Mutating a nanobody against a copper amine oxidase-like N-terminal domain-containing protein

The target is a copper amine oxidase-like N-terminal domain-containing protein from Caldisericota, possibly just one domain of it: MLVNDKFIDTDAAPVIINSRTLVPIRFISEALGANVQWFDKDKKVLIRLKNTEVSLFIENPKAYVDGKEVTIDPQNSKVVPIIIGGRTFVPIRFISEAFGANVQWDPFLRQVTITLEG

The starting nanobody, numbered sequentially like the target, is: QVQLVESGGGLVQAGGSLRLSCAASGRSISTYNMAWFRQAPGKEREFVAAVLNTGIIRYADSVKGRFTISRDNAKNTVFLQMNSLKPEDTAVYYCAAITPGGNYYPPEYYDYWGQGTQVTVSS

Folding the sequences together gives this model.
């Protein structure tokens, strides 16, 4: 897994589900330096980086960015945050766009590259 | 192909307001990330605001709290409400479209552009 042109070792590989790449939430906290909190009652993931706050809900196609409701993938409502093997996975494209990152996916190498830009 | 046409520019006194519109044709904007850029004389085209197809909205720091971007997919139109205008907001304003999933800040990544509408803010 590459982030900011550096290879990041993660304890879980990205997965492709419904034609979209999902990554472990721990990757987001470690790679982007984001603060990540889990709320078991709501099945909610809260991600903060700088002045941006993102709330995601397991198996829900809706999310909140800075308190405003948004759609994770308007072209495919099946793209949702999920739990696999006790780990939370989130759609990398949505997260990258919410935090202004540049996302590249190489399906042949099964490799995701993220570059933060501002 | 998507054709974009801006309107609503003009001359306004500092502190005033203008509302820009960007009418799209050819394809629905529902599948695009939409943005406004501006270019003052002698300067590079700079990012103003974006509204992504997800509903995510971003602003340049220089316009936060003063400008509001919105989209109406049913009318195939994007808007930029500009309040508390300053002379340094004087520029040609461009509407632009790009497919989702990439960086939306650099102007060179956008595939479709309007012709621009002039905004002039007098002191």
């Amino acid at each position: 897994m590459l982030v900011n042109d550096k290879f990041i070792d993660t304890d879980a590989a990205p997965v492709i589900i419904n034609s979209r790449t999902l990554v472990p939430i721990r990757f987001i906290s470690e790679a982007l330096g984001a603060n990540v909190q889990w709320f078991d009652k709501d099945k909610k993931v809260l991600i903060r980086l700088k002045n941006t706050e993102v709330s995601l809900f397991i198996e829900n196609p809706k999310a909140y960015v800075d308190g405003k409701e948004v759609t994770i993938d308007p072209q495919n409502s099946k793209v949702v945050p999920i739990i696999i093997g006790g780990r939370t996975f989130v759609p990398i494209r949505f997260i990258s766009e919410a935090f202004g990152a540049n996302v590249q996916w190489d399906p042949f190498l099964r490799q995701v590259t993220i570059t933060l830009e501002g | 192909q998507v054709q974009l046409v801006e309107s609503g520019g003009g001359l306004v006194q500092a502190g005033g307001s203008l509302r820009l519109s960007c009418a799209a044709s050819g394809r629905s904007i529902s599948t695009y990330n939409m943005a406004w850029f501006r270019q003052a004389p002698g300067k590079e085209r700079e990012f103003v605001a974006a509204v992504l197809n997800t509903g995510i909205i971003r602003y340049a720091d220089s316009v936060k709290g003063r400008f509001t971007i919105s989209r109406d997919n049913a009318k195939n139109t994007v808007f930029l409400q500009m309040n508390s205008l300053k002379p340094e907001d004087t520029a040609v304003y461009y509407c632009a479209a790009i497919t989702p999933g990439g960086n939306y800040y650099p102007p060179e990544y956008y595939d479709y552009w309007g012709q621009g509408t002039q905004v002039t803010v007098s002191s």

All structures and outcomes here come from computed predictions of the interface, not from measurements.

What happens if the starting nanobody, our first template, takes T31->L, I56->V and N103->F together?

Prediction: The variant scores far below the template. Originally, binder T31 rests against target Q75, binder I56 fills a hydrophobic patch of target V65, F94 and A98, and binder N103 touches target N102 and hydrogen bonds to target E117. Valine may underfill the patch, but the variant cannot be placed reliably on the target, and no single mutation can be blamed.

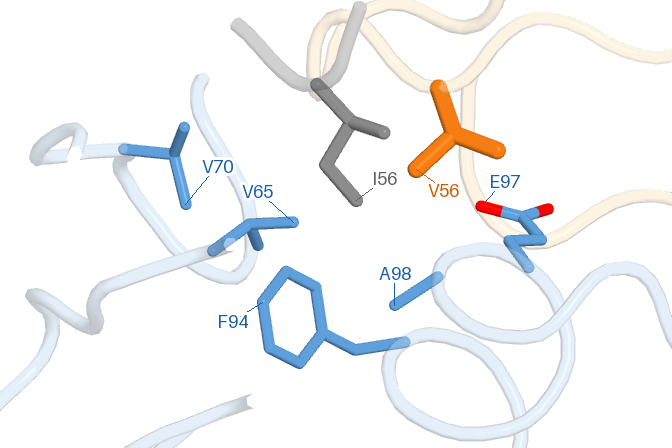
I56->V beside target V65, F94 and A98, with the old side chain gray, the new one orange and target residues blue. Dashes in these pictures mark polar contacts in a single prediction; a bond that most other predictions lack is treated as absent in the text.

How about N33->D in CDR1, with N103->L and Y104->F in CDR3?

Prediction: These mutations are expected to hurt greatly. In the template, binder N33 hydrogen bonds to target E97, and binder Y104 to that residue's backbone. The variant has no dependable binding geometry, so we can only infer that an aspartate facing this glutamate may be repelled, while leucine and phenylalanine lack the polar groups they replace.

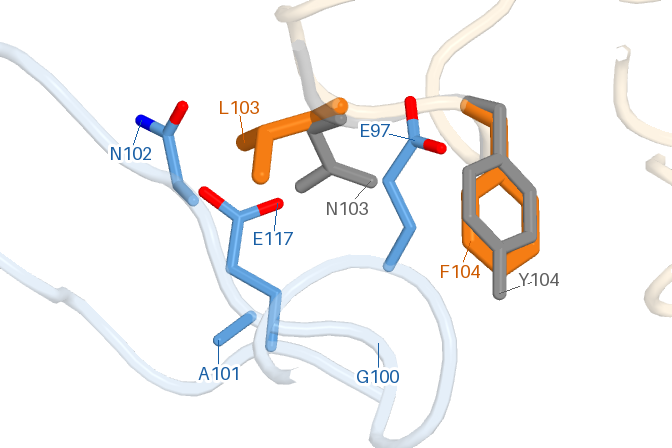
N103->L and Y104->F, overlaid on the template's pose, near target E97, N102 and E117.

What does N53->D in CDR2 do alone?

Prediction: It scores above the template. Both side chains lie against target P74, and the aspartate also brings its negative charge near target E97. That would ordinarily be unfavorable, so the contacts do not explain the gain. N53->D joins the template.

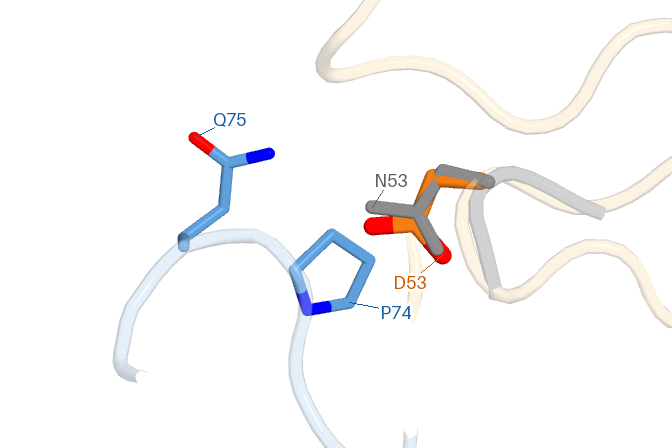
N53->D with target P74 and Q75.

Next door, what is the effect of T54->S?

Prediction: The score is about level, and the template keeps threonine. Serine lacks threonine's methyl group and gives up its packing against target T71, but the hydrogen bond between their backbones survives. That packing seems to matter little.

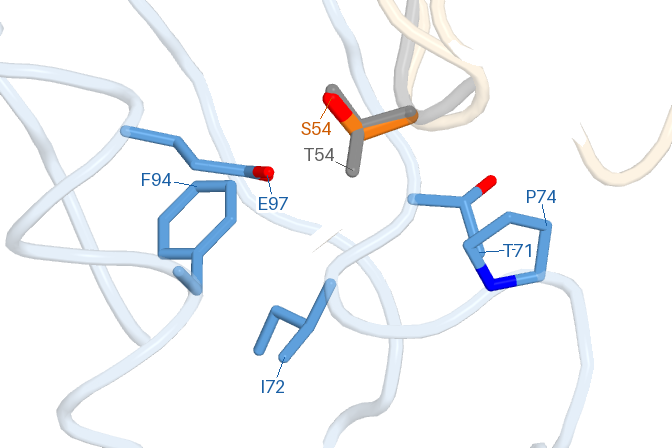
T54->S among target T71, P74 and F94.

What should we expect from T31->L, G101->W and N103->H?

Prediction: The combination scores far below the template. Binder G101 ordinarily hydrogen bonds to target E97 through its backbone, and binder N103 bonds to target E117. A loop lying so close may have no room for tryptophan. However, the variant's placement is too uncertain to show new contacts or single out a cause.

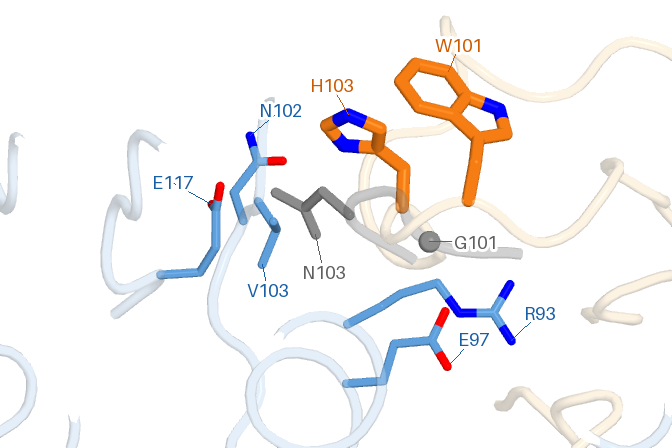
G101->W and N103->H with target R93, E97 and E117.

Suppose T54->S comes with T31->G and G102->R. Where does that trial land?

Prediction: It scores above the template, and all three mutations are carried forward. Binder G31 only grazes target Q75, while binder S30 and D53 gain hydrogen bonds to that glutamine, and the aspartate is no longer close to target E97. Binder S54 keeps the backbone bond, and binder R102 makes no lasting contact. Removing the side chain at 31 may let its neighbors settle around target Q75, though the trial does not isolate this.

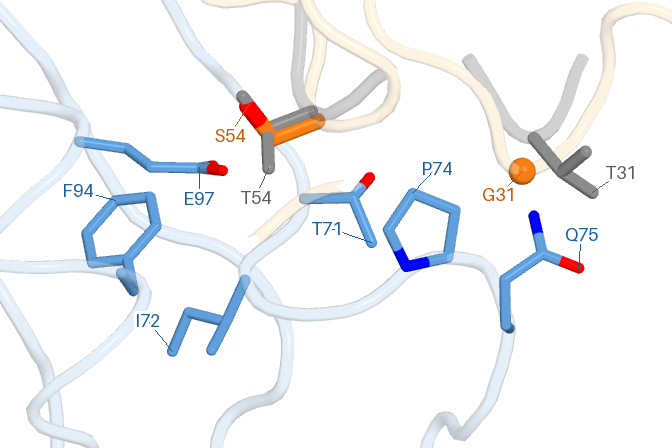
T54->S and T31->G near target T71, P74 and Q75.

How does the new template respond to S30->D, G31->K and Y105->G?

Prediction: Together they are expected to hurt a great deal. The lysine leans on target Q75, but binder position 30 loses its hydrogen bond there, and binder D53 is again near the negative charge of target E97. Binder position 105 also loses a faint contact with target G100. Packing on the glutamine may be a poor substitute for the polar arrangement around it.

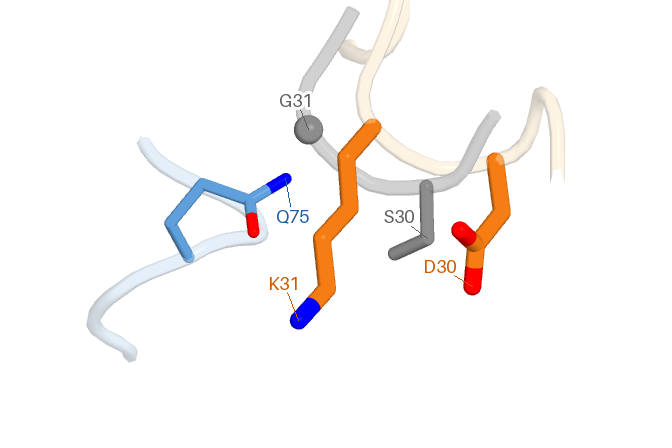
S30->D and G31->K beside target Q75.

What if a polar side chain in CDR2 grows longer, with S54->Q alone?

Prediction: This single mutation scores far below the template. Glutamine keeps the backbone bond to target T71, reaches target P74 and F94, and adds a hydrogen bond to target E97. Meanwhile, binder I56 loses contact with target V70. Since serine and threonine both fit here, the longer side chain may nudge CDR2 out of its preferred seat. More contacts at one residue need not make a better interface.

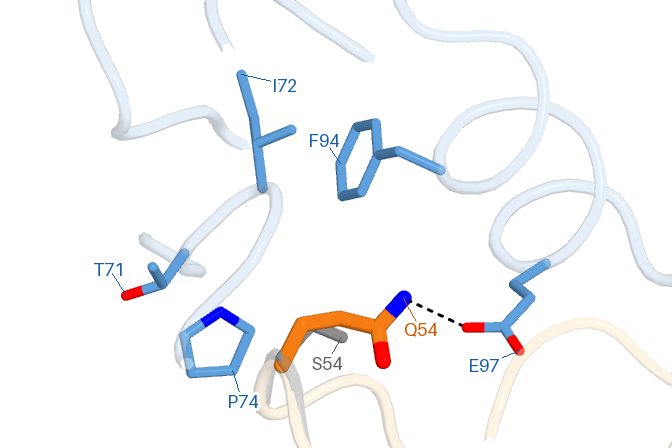
S54->Q among target T71, P74, F94 and E97.

Now consider D53->R, S54->T and Y105->R. Which way does the score move?

Prediction: It falls far below the template's. Binder R53 forms a salt bridge with target D73, but approaches the positive target R93 and lacks the aspartate's bond to target Q75. Binder T54 retains the backbone bond, and binder R105 finds no steady partner. Although CDR3 gains bonds to the backbone of target G100 and V103, binder S30, N103 and Y104 lose theirs to target Q75, E117 and E97, respectively. The new interactions apparently cannot repay those losses.

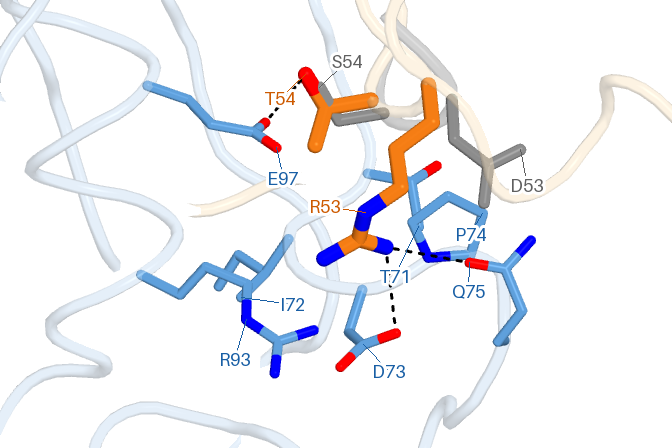
S54->T and D53->R with target T71, D73, Q75 and R93.

Staying within CDR3, what do N103->G, P106->K and Y109->M do?

Prediction: They are expected to help, and all three enter the template. Glycine gives up the hydrogen bond to target E117 and only brushes it and target N102. Binder K106 comes lightly against target E117, where proline had no steady contact, and binder position 109 has none before or after. Charge attraction or a more flexible loop might contribute, but the contacts offer no clear explanation.

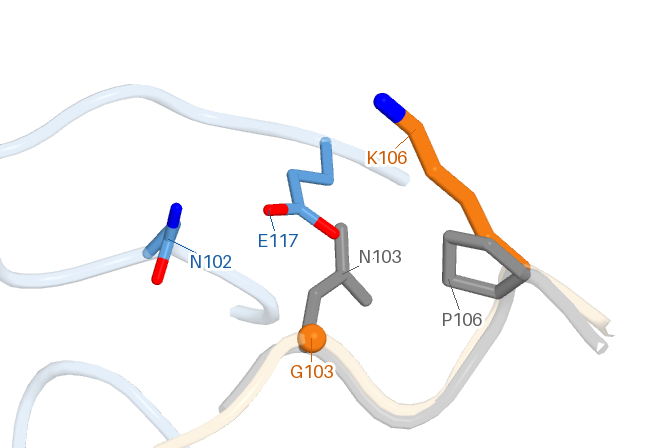
N103->G and P106->K near target N102 and E117.

What happens when Y104->F removes a single hydroxyl group?

Prediction: The variant scores about the same as the template, which keeps tyrosine. The hydrogen bond to the backbone of target E97 disappears, while the ring still lies against target E97 and G100. This suggests that the ring's packing matters more than the hydroxyl.

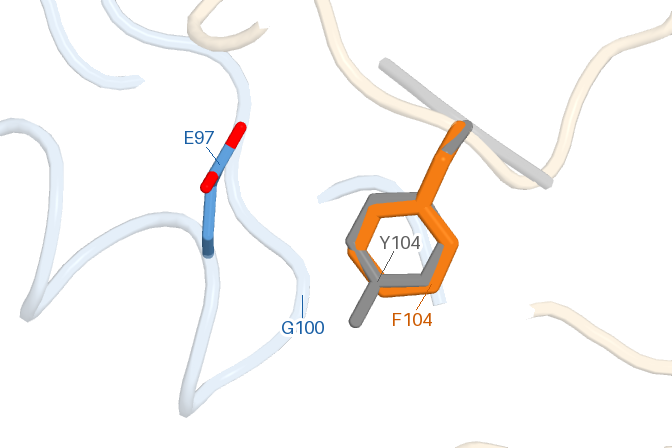
Y104->F with target E97 and G100.

How would G31->R, D53->I and G55->D fare as a group?

Prediction: This trial scores far below the template. Binder positions 31 and 55 still only skim target Q75 and V70. Isoleucine keeps the contact with target P74, but its side chain cannot hydrogen bond to target Q75, and binder S30 loses its bond there too. Binder S54 now touches target F94 and loses its backbone bond to target T71. Losing these polar anchors plausibly explains the drop.

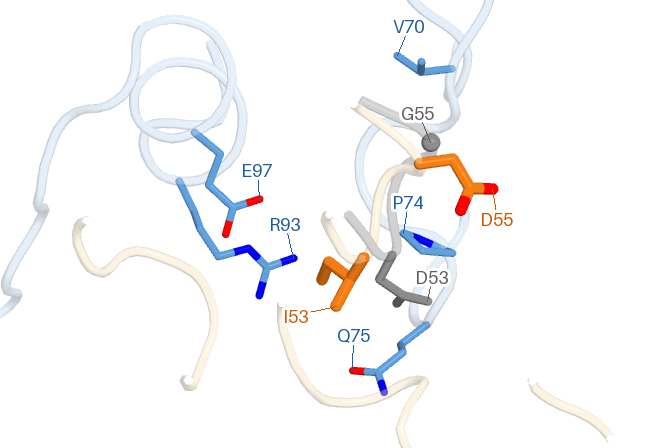
D53->I and G55->D near target V70, P74 and Q75.

What if D53->N restores the starting residue, alongside S54->R and P100->A?

Prediction: The set is expected to hurt severely. In the template, binder D53 bonds to target Q75, binder S54 pairs with the backbone of target T71, and binder P100 grazes target R93 and E97. No trustworthy complex emerges for the variant. Arginine may be too large at 54, as glutamine seems to be, but its effect cannot be separated from the others.

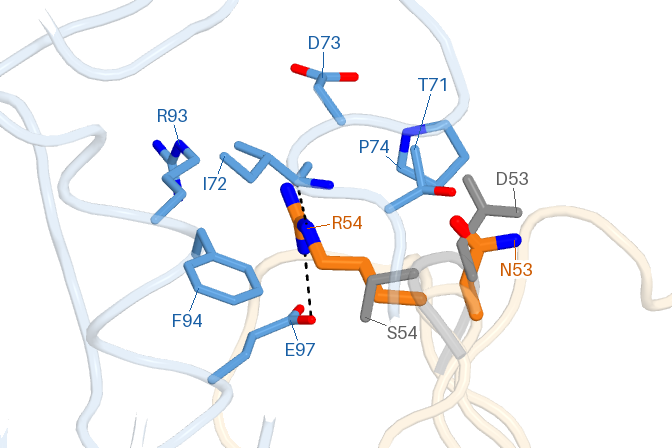
S54->R and D53->N among target T71, P74, F94 and E97.

And what of three exchanges among polar residues, S30->T, N33->T and R58->N?

Prediction: The result is a score far below the template's. Each original binder residue makes a hydrogen bond: S30 to target Q75, N33 to target E97, and R58 to the backbone of target A98. The replacements differ in shape or reach and may miss those partners, although the modelled pose is too unreliable to tell.

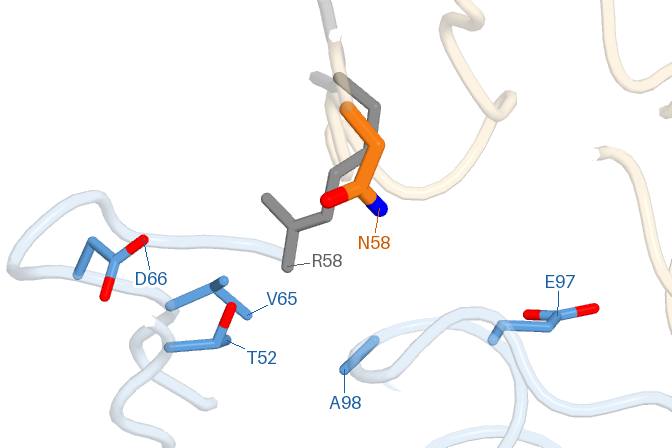
R58->N near target V65, D66 and A98.

Where do G31->D, P100->L and G103->L leave the design?

Prediction: They score below the template. All three binder positions trade faint contacts for firmer ones: D31 hydrogen bonds to target Q75, L100 rests on target R93, and L103 on target A101 and N102. Yet binder S30 and D53 both lose their bonds to target Q75, and the latter again sits near target E97. Disturbing that arrangement may cost more than the added contacts supply.

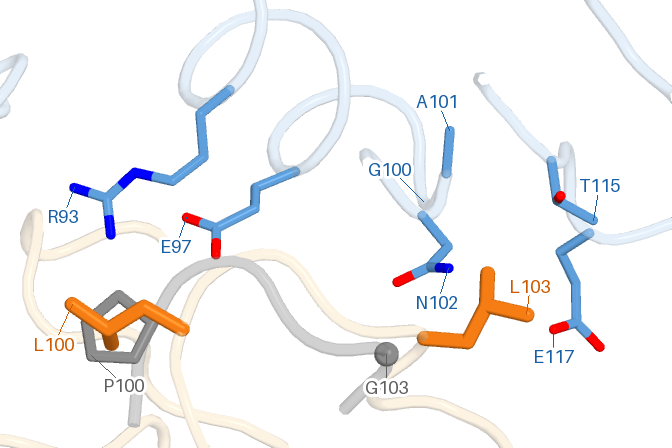
G103->L and P100->L with target R93, A101 and N102.

The best design overall carries T31->G, N53->D, T54->S, G102->R, N103->G, P106->K and Y109->M. It scores far above the starting nanobody, and its interface is predicted with confidence.

Its sequence is: QVQLVESGGGLVQAGGSLRLSCAASGRSISGYNMAWFRQAPGKEREFVAAVLDSGIIRYADSVKGRFTISRDNAKNTVFLQMNSLKPEDTAVYYCAAITPGRGYYKPEMYDYWGQGTQVTVSS

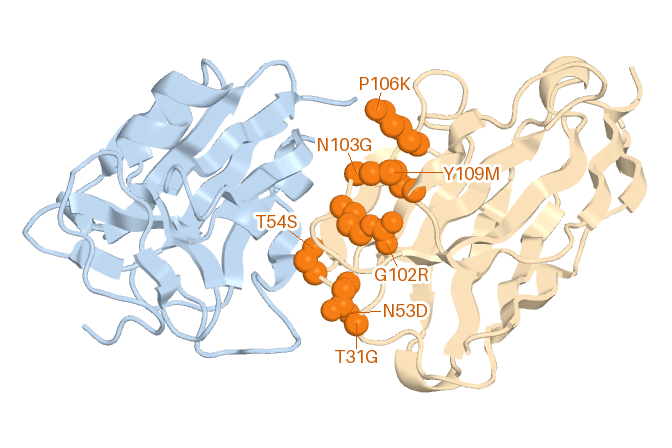
The final complex, with the target pale blue, the binder pale orange and side chains that differ from the start as orange spheres.

So what does this target want from a binder? The predictions favor a closely fitted CDR2. Hydrophobic binder I56 covers target V65, V70, F94 and A98, and the long binder R58 reaches the backbone of target A98. Binder position 54 suits a small serine or threonine whose backbone pairs with target T71. Aspartate is favored at binder position 53, where it rests on target P74 and joins binder S30 in bonding to target Q75, an arrangement seen with glycine at binder position 31.

Target E97 is the other focus, held by the binder's neutral polar N33, the packing of its L52, the backbone of its G101 and an aromatic ring at its position 104, either tyrosine or phenylalanine. The hydrogen bond from binder position 103 to target E117 appears dispensable.

The predictions disfavor long side chains at binder position 54 and combinations that break the bonds to target Q75 or T71. Variants with larger residues at binder positions 31, 101 or 103 also score lower, though always in company with other mutations. Keeping the existing close fit is expected to serve better than adding contacts at its expense.